Design review: nanobody candidates against ribosomal protein uL29

Target, large ribosomal subunit protein uL29 (possibly one domain of it): MTVLHVQEIRDMTPAEREAELDDLKTELLNARAVQAAGGAPENPGRIKELRKAIARIKTIQGEEGDLQENE
Starting nanobody, 126 residues: QVQLQESGGGLVQAGGSLTLSCAVSGLTDSNAVLGWFRQAPGKEREFVAAIVTGDGNTYYTDSVKGRFTISRDNAKNTVFLQMNSLKPEDTAVYYCAADTVDVSDSSGYGEDWWYWGQGTQVTVSS

Co-folded model of the target and the binder:
């Protein structure tokens, strides 16, 4: 996973940001499943970086209005 | 709200097979861990198997590898646990569980990561 800078995230379309968010969530959930299964822990620093990246994308989604209701 | 409803438990002879099902509703995030835990009398609840919905990766505790298979039917929001070559030590209440990511609310609480069903009894007789 390449470290994403804020400007790179802002340059994404709403669909691109949602796709990146899904990818990061999947990686984080895999890391937690490994822990649950009693396997070797993921790198703790990687889990922290995944959480930060997810939070940053969600913040920018809010700033850009990506999640505005279509209903 | 995420809701989980187990079924398929029962009494089975050692060496036999059983399939557990879990109906999942209320899951709004396309990314989750869905899985099974079990609790034998007098013991702590232990992990059995999980599937990550985003990529389909599966995970198993060592004592069930090769005997149990977790799978999922996306169209029906159903998770299955196929249990083969059952042993008396597999006797337990089996719980369906789900874990989701909520970064805005995430604090590492166990409750936020795992939603639980009511459990289904599996009894393996020798």
């Amino acid at each position: 996973m390449t470290v994403l800078h804020v400007q790179e995230i802002r340059d994404m379309t709403p669909a691109e940001r949602e796709a990146e968010l899904d990818d990061l969530k999947t990686e984080l959930l895999n890391a937690r499943a490994v822990q649950a299964a009693g396997g070797a822990p993921e790198n703790p620093g990687r889990i922290k970086e995944l959480r930060k990246a997810i939070a940053r994308i969600k913040t920018i989604q809010g700033e850009e209005g990506d999640l505005q209701e279509n209903e | 709200q995420v809701q989980l409803q187990e079924s398929g438990g029962g009494l089975v002879q050692a060496g036999g097979s059983l399939t557990l099902s879990c109906a999942v509703s209320g899951l709004t995030d396309s990314n989750a861990v869905l899985g099974w835990f079990r609790q034998a009398p007098g013991k702590e609840r232990e992990f059995v198997a999980a599937i990550v919905t985003g990529d389909g990766n599966t995970y198993y505790t060592d004592s069930v590898k090769g005997r149990f298979t977790i799978s999922r039917d996306n169209a029906k929001n159903t998770v299955f646990l196929q249990m083969n070559s059952l042993k008396p030590e597999d006797t337990a209440v089996y719980y369906c569980a789900a874990d989701t990511v909520d970064v805005s609310d995430s604090s590492g609480y166990g409750e936020d990561w795992w939603y639980w069903g009511q459990g289904t009894q599996v009894t393996v007789s020798s």

The target is a protein of the large ribosomal subunit. The site lay on helical parts of its surface, in two stretches: Asp22 to Ala37, and Arg51 to Lys58. It mixed greasy residues (Leu28, Leu29, Ala33, Val34, Ala36, Ala37, Ile54, Ala55) with positive ones (Lys25, Arg32, Arg51, Lys58) and a few polar or acidic ones (Asp22, Thr26, Asn30). Both chains are numbered sequentially, so the nanobody positions do not follow an antibody numbering scheme.

All structures and outcomes here were computed, not measured: a structure prediction model judged how convincing each interface looked, and nothing was tested in the lab. Whether any of these designs really binds is unknown.

In the starting model, the nanobody's CDR1 placed Asp29 in a salt bridge with target Lys25, Asn31 in hydrogen bonds to Asp22 and Thr26, and Val33 against Leu29 and Ala33. In CDR2, Val52 packed on Leu29 and Asn30, Asp55 packed on Thr26 and hydrogen-bonded to Asn30, Asn57 hydrogen-bonded to Asn30, and Tyr59 did the same while lying on Ala33 and Val34. Framework Phe47 covered Ala36 and Ala37. In CDR3, Asp99 formed a salt bridge with Arg32, Val101 packed on Lys25, Leu28 and Leu29, and Trp113 packed on Arg32. Each candidate below was built on the current lead, which at first was this starting design.

The first candidate changed Asn31 to Phe in CDR1 and Asp55 to Gln in CDR2. It was less likely to bind, by the model, and the starting design stayed the lead. Asn31 had been hydrogen-bonding to Asp22 and Thr26, and Asp55 to Asn30. The model could not place the altered binder with confidence, so there were no new contacts to compare. A likely factor is that phenylalanine's side chain cannot form the hydrogen bonds asparagine made, though the two changes were never separated.

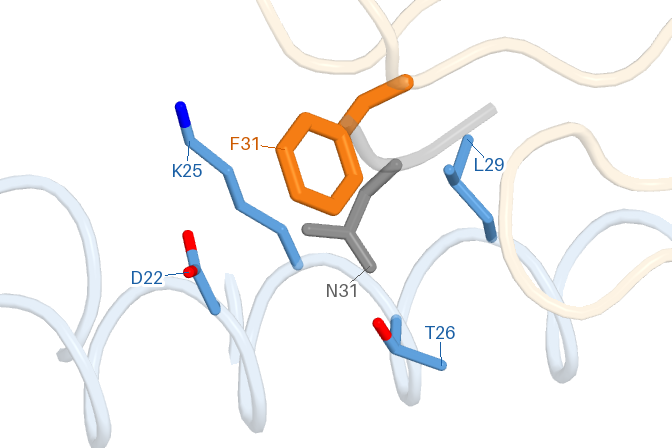
Asn31 to Phe in close-up, with the old side chain in gray, the new one in orange, and target residues Asp22, Lys25, Thr26 and Leu29 in blue. Here and below, any dashes link polar atoms that lie close in one sampled model; the discussion ignores those that don't recur across predictions.

The next candidate changed Asp29 to Tyr in CDR1, Tyr59 to Met in CDR2 and Thr100 to Phe in CDR3. It was disfavored by the calculation, and the starting design remained the lead. Asp29 had paired with Lys25, Tyr59 had combined a hydrogen bond to Asn30 with packing on Ala33 and Val34, and Thr100 had only grazed Leu29 and Arg32. Again the modelled placement was too uncertain to read. Tyrosine at 29 would have removed a negative charge facing a lysine, which may have contributed, but three changes came together.

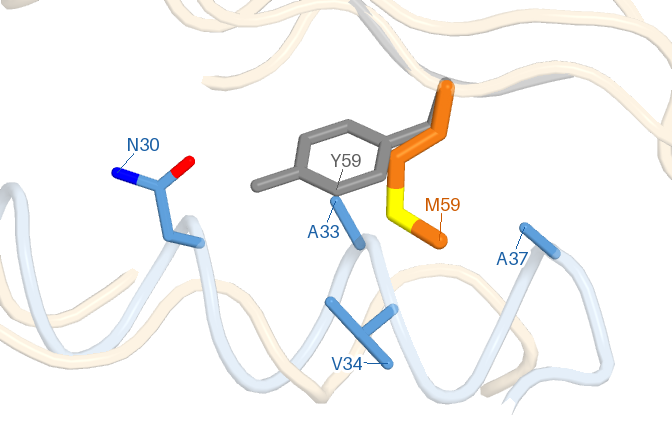
Tyr59 to Met, with the variant laid onto the earlier design's pose and target residues Asn30, Ala33, Val34 and Ala37 drawn.

Another candidate changed Gly54 to Ser in CDR2 and Gly110 to Val in CDR3. It was more likely to bind, by the model, and became the current lead. Gly54 had only brushed Thr26; Ser54 hydrogen-bonded to it and packed on it. Gly110 had made no lasting contact, while Val110 packed on Arg51. Elsewhere, the binder's Asp112 gained a salt bridge with Arg32. Added side chain at two nearly bare positions plausibly helped, but the pair did not show which one mattered.

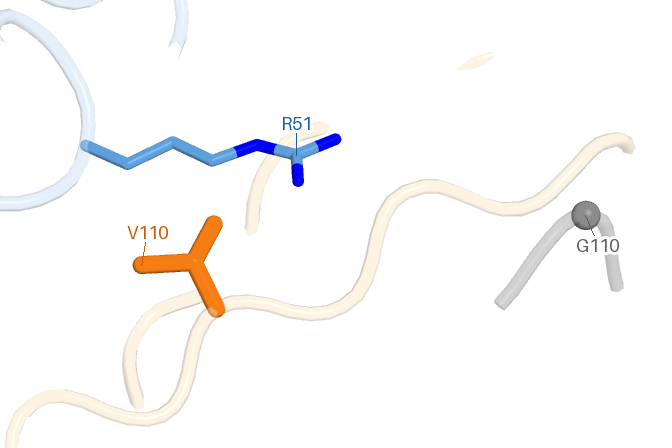
Gly110 to Val, with the old binder laid onto the new pose and target residue Arg51 drawn.

Three CDR3 changes followed on that lead: Asp99 to Tyr, Val101 to Ile and Asp112 to Glu. The candidate was favored by the calculation and took over as the current lead. Tyr99 swapped the salt bridge with Arg32 for a hydrogen bond and packing on the same residue. Ile101 kept Leu28 and Leu29 and also packed on Lys25. Glu112 held the salt bridges with Arg32 and Arg51 that Asp112 had made. Away from the changes, Asp105 formed a salt bridge with Lys58, and Val110 gained packing on Ile54 and a backbone hydrogen bond to Arg51. The slightly larger greasy side chain at 101 may have helped, but the gain belonged to the set.

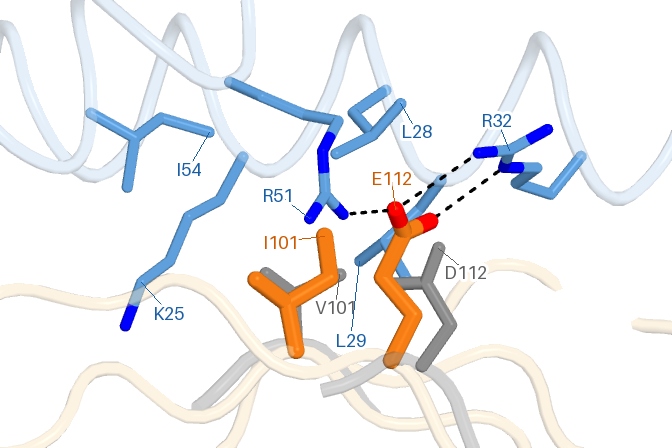
Val101 to Ile and Asp112 to Glu, with target residues Lys25, Leu28, Leu29, Arg32, Arg51 and Ile54 drawn.

The following candidate changed Tyr59 to Leu in CDR2 and Glu112 to Phe in CDR3. By the model it was less likely to bind, and the lead was kept. Leu59 still packed on Ala33 and Val34 and reached Ala37, but the hydrogen bond to Asn30 was gone. Phe112 packed on Arg32 without the salt bridges to Arg32 and Arg51. The Asp105 salt bridge with Lys58 also disappeared. The likeliest reading is that extra greasy contact did not make up for lost polar and charged ones.

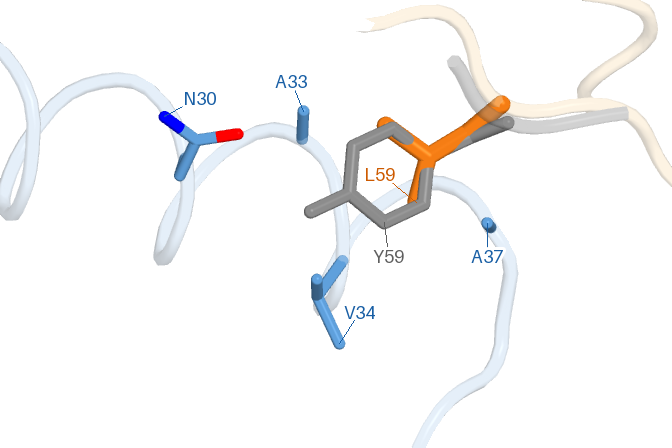
Tyr59 to Leu, with target residues Asn30, Ala33, Val34 and Ala37 drawn.

Next, Ala32 was changed to Phe in CDR1 and Glu112 to Ala in CDR3. The calculation disfavored this candidate too, and it was not carried forward. Despite its size, Phe32 touched Leu29 as lightly as Ala32 had. Ala112 made no lasting contact, so both arginine salt bridges were lost, along with the packing of Val33 on Ala33 and the Asp105 pairing with Lys58. Removing a negative charge beside two arginines is a reasonable explanation, although Phe32 may have contributed.

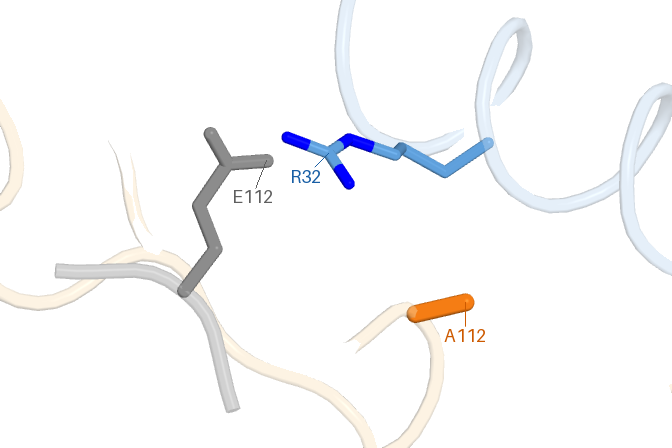
Glu112 to Ala, with the old binder laid onto the new pose and target residue Arg32 drawn.

A further candidate changed Asp29 to Glu in CDR1, and Val52 to Thr and Ser54 to Gly in CDR2. It was much less likely to bind, by the model, so the lead stood. Asp29 had paired with Lys25, Val52 had packed on Leu29 and Asn30, and Ser54 had hydrogen-bonded to Thr26. The altered binder had no reliable modelled position. Glutamate keeps the negative charge, so charge loss cannot be the reason here; the more polar threonine against Leu29 is one possible cause, left unproven by the grouping.

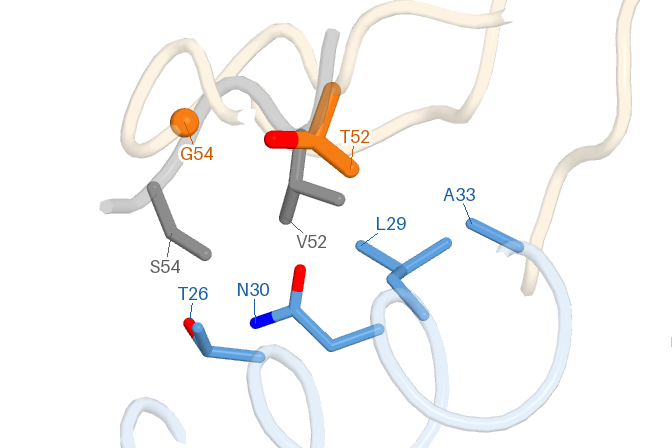
Val52 to Thr and Ser54 to Gly, with target residues Thr26, Leu29, Asn30 and Ala33 drawn.

The candidate after that changed Ser54 back to Gly in CDR2 and Asp102 to Val in CDR3. It was favored by the calculation and became the current lead. Gly54 gave up the serine's hydrogen bond and packing, returning to a glancing touch on Thr26. Neither Asp102 nor Val102 made lasting contact with the target. The binder's Asn31 gained a hydrogen bond to Thr26, but the contacts do not really explain the improvement. They do suggest that the serine was dispensable.

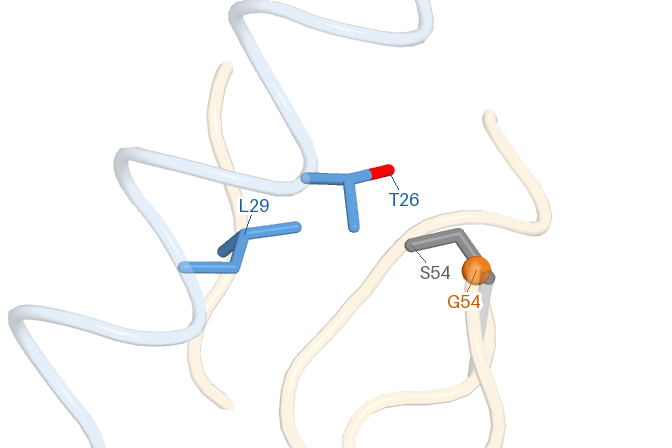
Ser54 to Gly, with target residues Thr26 and Leu29 drawn.

On this lead, Asp29 was changed to Ser in CDR1, with Tyr99 to Asp and Asp105 to Pro in CDR3. The candidate was strongly disfavored by the calculation and was set aside. Ser29 and Pro105 made no lasting contacts, which removed the salt bridges with Lys25 and Lys58. Asp99 did form a salt bridge with Arg32, in place of the tyrosine's hydrogen bond and packing. Asn31 lost its hydrogen bond to Asp22 and its packing on Leu29, and Val110 lost its backbone hydrogen bond to Arg51. The loss of two negative charges facing lysines probably mattered, but no single change can be blamed.

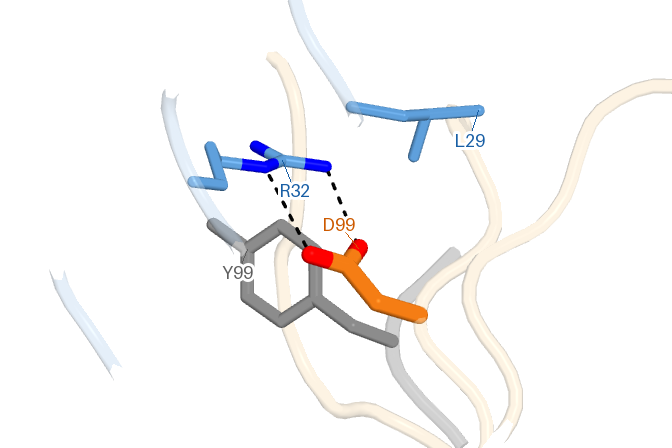
Tyr99 to Asp, with target residues Leu29 and Arg32 drawn.

Val52 to Ala and Asp55 to Tyr in CDR2 were then combined with Gly108 to Ser in CDR3. This candidate was far less likely to bind, by the model, leaving the lead unchanged. Val52 had packed on Leu29 and Asn30, Asp55 had served Thr26 and Asn30, and Gly108 had only skimmed Ala55 and Thr59. No dependable placement came back. Alanine offers less greasy surface than valine, a plausible but unisolated part of the loss.

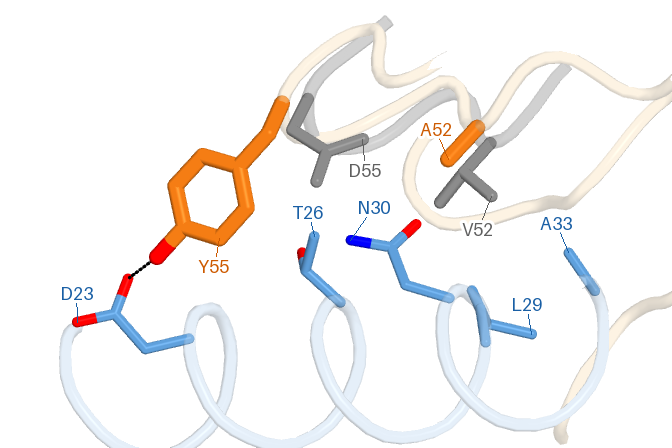
Asp55 to Tyr and Val52 to Ala, with target residues Asp23, Thr26, Leu29, Asn30 and Ala33 drawn.

Another candidate changed Val33 to Ile in CDR1, Asp55 to Asn in CDR2 and Tyr99 to Asp in CDR3. The calculation disfavored it heavily, and the lead stayed. Ile33 kept Leu29 and Ala33 and added Arg32. Asn55 kept the hydrogen bond to Asn30 but no longer packed on Thr26. Asp99 again exchanged the tyrosine's contacts for a salt bridge with Arg32, while Val110 lost its backbone hydrogen bond to Arg51 and its packing on Arg51 and Ala55. Losing the aromatic surface at 99 may have weighed more than the charge gained; the broader packing at 33 did not rescue the set.

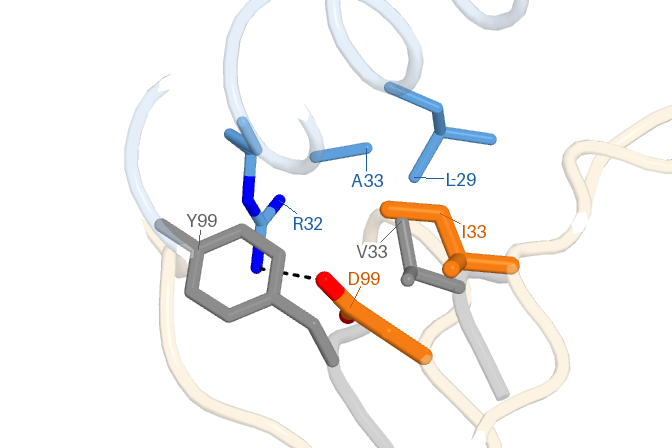
Val33 to Ile and Tyr99 to Asp, with target residues Leu29, Arg32 and Ala33 drawn.

Two neighbouring CDR1 changes came next: Asn31 to Arg and Ala32 to Ile. The candidate was less likely to bind, by the model, and was dropped. Arg31 formed a salt bridge with Asp22 and packed on Asp22 and Lys25, but the hydrogen bond to Thr26 and the packing on Leu29 were lost. Ile32 still just grazed Leu29, and Val33 no longer packed on Ala33. Setting a positive arginine against positive Lys25 may have offset the new salt bridge.

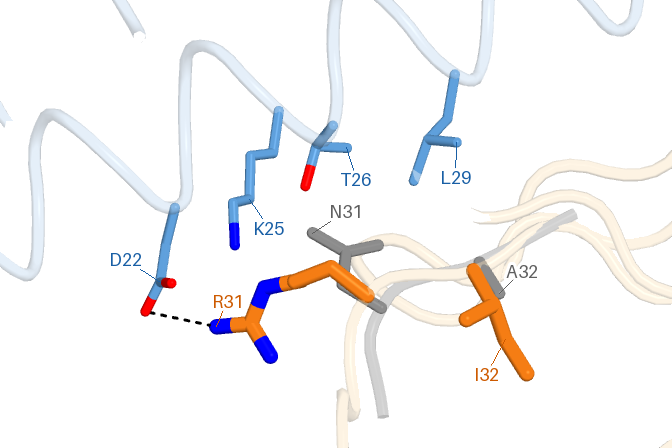
Asn31 to Arg and Ala32 to Ile, with target residues Asp22, Lys25, Thr26 and Leu29 drawn.

The next candidate changed Asn31 to Ser in CDR1 and Tyr59 to Arg in CDR2. It was disfavored by a wide margin, and the lead was retained. Ser31 merely skimmed Lys25 and Leu29, losing the hydrogen bonds to Asp22 and Thr26. Arg59 still packed on Ala33 and Val34 but not with the hydrogen bond to Asn30. Ile101 also lost Lys25, and Val110 lost Ala55. The shorter serine probably reached too little of the target, though the change at 59 may have cost as much.

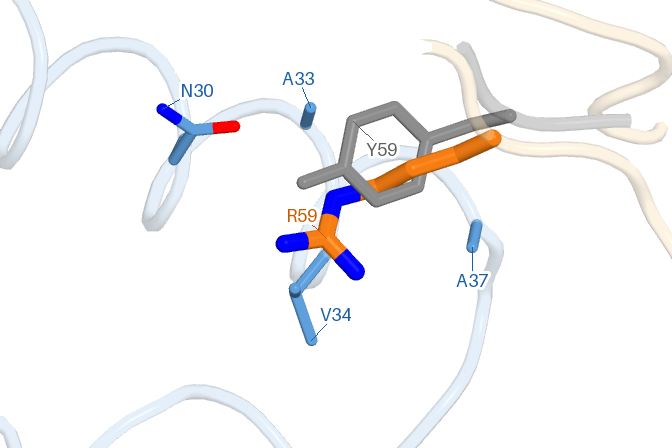
Tyr59 to Arg, with target residues Asn30, Ala33, Val34 and Ala37 drawn.

Asp55 to Tyr and Tyr59 to Asn in CDR2 were then joined by Tyr99 to Asn in CDR3. By the model, this candidate was far less likely to bind, and the lead did not move. Asp55 and Tyr59 had both hydrogen-bonded to Asn30, and Tyr99 had hydrogen-bonded to and packed on Arg32. The prediction settled on no trustworthy arrangement. Two aromatic side chains were lost at once, a probable but not separable cause.

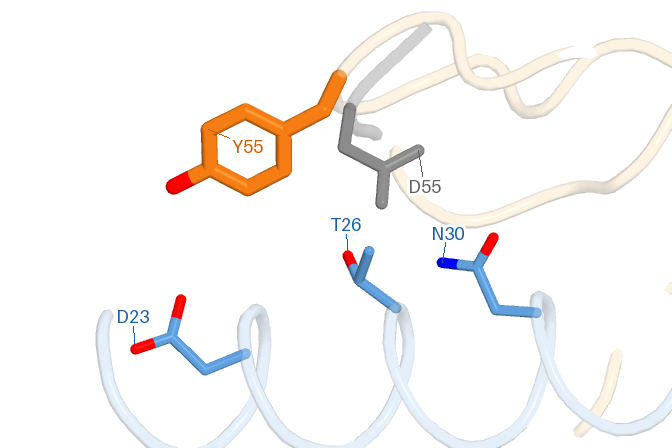
Asp55 to Tyr, with the variant laid onto the earlier design's pose and target residues Asp23, Thr26 and Asn30 drawn.

Gly54 to Leu and Asp55 to Gly, side by side in CDR2, made up the following candidate. It was strongly disfavored by the calculation, and the lead held. Leu54 only brushed Asp22 and Thr26, so its added bulk found little to pack on. Gly55 made no lasting contact, ending the packing on Thr26 and the hydrogen bond to Asn30, and Asp105 lost its salt bridge with Lys58. Glycine has no side chain to replace what aspartate did, which probably explains part of the drop.

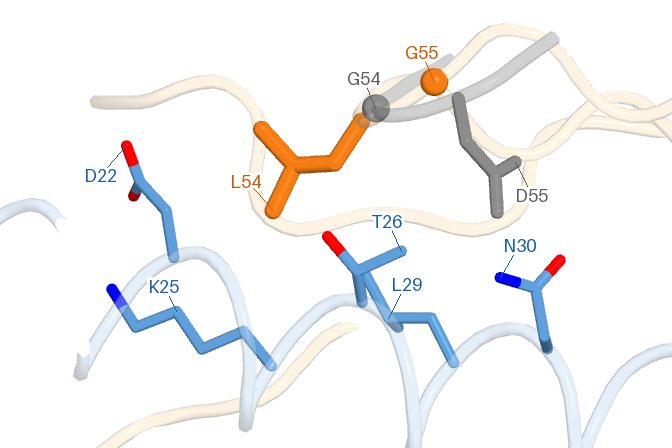
Gly54 to Leu and Asp55 to Gly, with target residues Asp22, Lys25, Thr26, Leu29 and Asn30 drawn.

In CDR3, Ile101 was changed to Tyr and Val110 to Ala. This candidate was much less likely to bind, by the model, and was not kept. Tyr101 held Leu28 but left Lys25 and Leu29 for Arg51 and Ile54. Ala110 had no lasting contact, where Val110 had packed on Arg51, Ile54 and Ala55 and made a backbone hydrogen bond to Arg51. The smaller alanine likely left greasy surface uncovered, but the shift at 101 may have mattered equally.

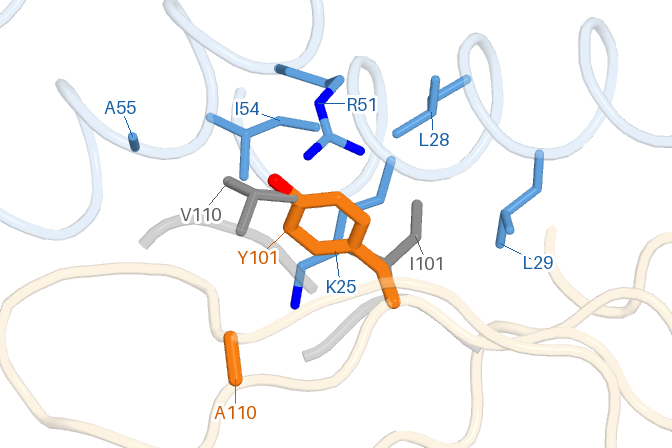
Ile101 to Tyr and Val110 to Ala, with target residues Lys25, Leu28, Leu29, Arg51, Ile54 and Ala55 drawn.

CDR1 was revisited with Ala32 to Val and Val33 to Ile. The candidate was favored by the calculation and became the current lead. Val32 touched Leu29 as lightly as alanine had, while Ile33 kept Leu29 and Ala33 and added Arg32. This came despite the loss of Asn31's packing on Leu29 and of the Asp105 salt bridge with Lys58. The larger greasy side chain at 33 is the likelier source of the gain, but the two changes were not tested apart.

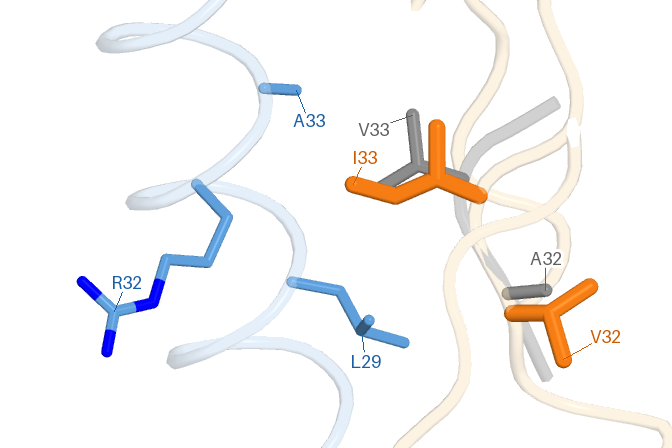
Val33 to Ile and Ala32 to Val, with target residues Leu29, Arg32 and Ala33 drawn.

One more candidate changed Val110 to Asp and Glu112 to Met in CDR3. It was less likely to bind, by the model, and the lead was unchanged. Asp110 only skimmed Arg51 and Ile54, losing the packing on Arg51 and Ala55 and the backbone hydrogen bond to Arg51. Met112 packed on Leu28 and Arg51 but could not form the salt bridges Glu112 had made. The pair put a charge where a greasy residue had packed and a neutral residue where a charge had paired, a sensible reading of the drop.

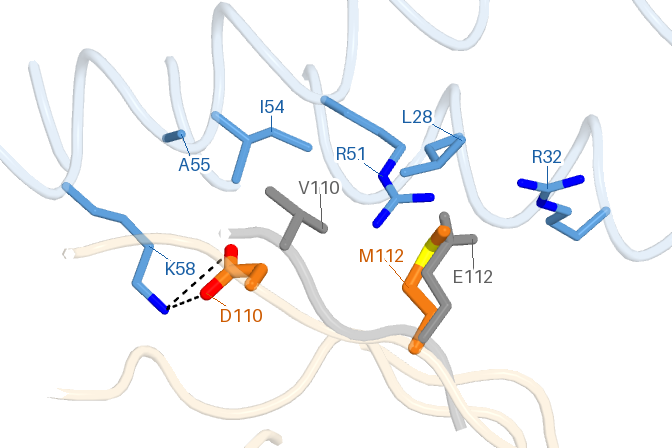
Glu112 to Met and Val110 to Asp, with target residues Leu28, Arg32, Arg51, Ile54, Ala55 and Lys58 drawn.

The overall best was therefore the lead set by Ala32 to Val and Val33 to Ile. It was far more likely to bind than the starting design, by the model, and its predicted interface was confident. It differed from the start at seven positions: Val32, Ile33, Tyr99, Ile101, Val102, Val110 and Glu112.

Best design: QVQLQESGGGLVQAGGSLTLSCAVSGLTDSNVILGWFRQAPGKEREFVAAIVTGDGNTYYTDSVKGRFTISRDNAKNTVFLQMNSLKPEDTAVYYCAAYTIVVSDSSGYVEEWWYWGQGTQVTVSS

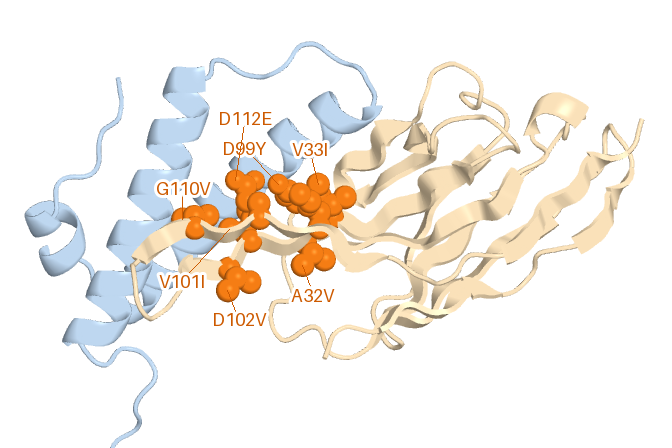
The whole final complex, with the target in pale blue, the binder in pale orange, and the side chains that differ from the start as orange spheres.

Taken together, the predictions favored a binder that matched each part of this mixed surface in kind. Greasy side chains suited the centre: isoleucine at 33 and 101 and valine at 52 against Leu28, Leu29 and Ala33, with valine at 110 beside Arg51 and Ala55. Every replacement tried at 52, and both alanine and aspartate at 110, came in disfavored sets. Tyrosine at 101 did too.

Polar and acidic positions framed that centre. The predictions favored keeping Asn31 for Asp22 and Thr26, Asp55 for Thr26 and Asn30, and Tyr59 for Asn30, Ala33 and Val34; no substitute at any of the three appeared in a favored candidate. Asp29 opposite Lys25 was also best left alone, since even glutamate sat in a disfavored set. An acid at 112 suited Arg32 and Arg51, while phenylalanine, alanine and methionine there all came with losses. At 99, tyrosine was favored against Arg32 once the later leads were in place, even though aspartate could form a salt bridge with it.

Some positions seemed forgiving. Glycine and serine at 54 both appeared in leads, though leucine did not, and the Asp105 salt bridge with Lys58 was absent from the best design. What the predictions advised against was trading a paired charge or hydrogen bond for bulk, or a packed greasy residue for a small or charged one. Because changes always came in groups, these remain patterns to test one position at a time, not settled rules.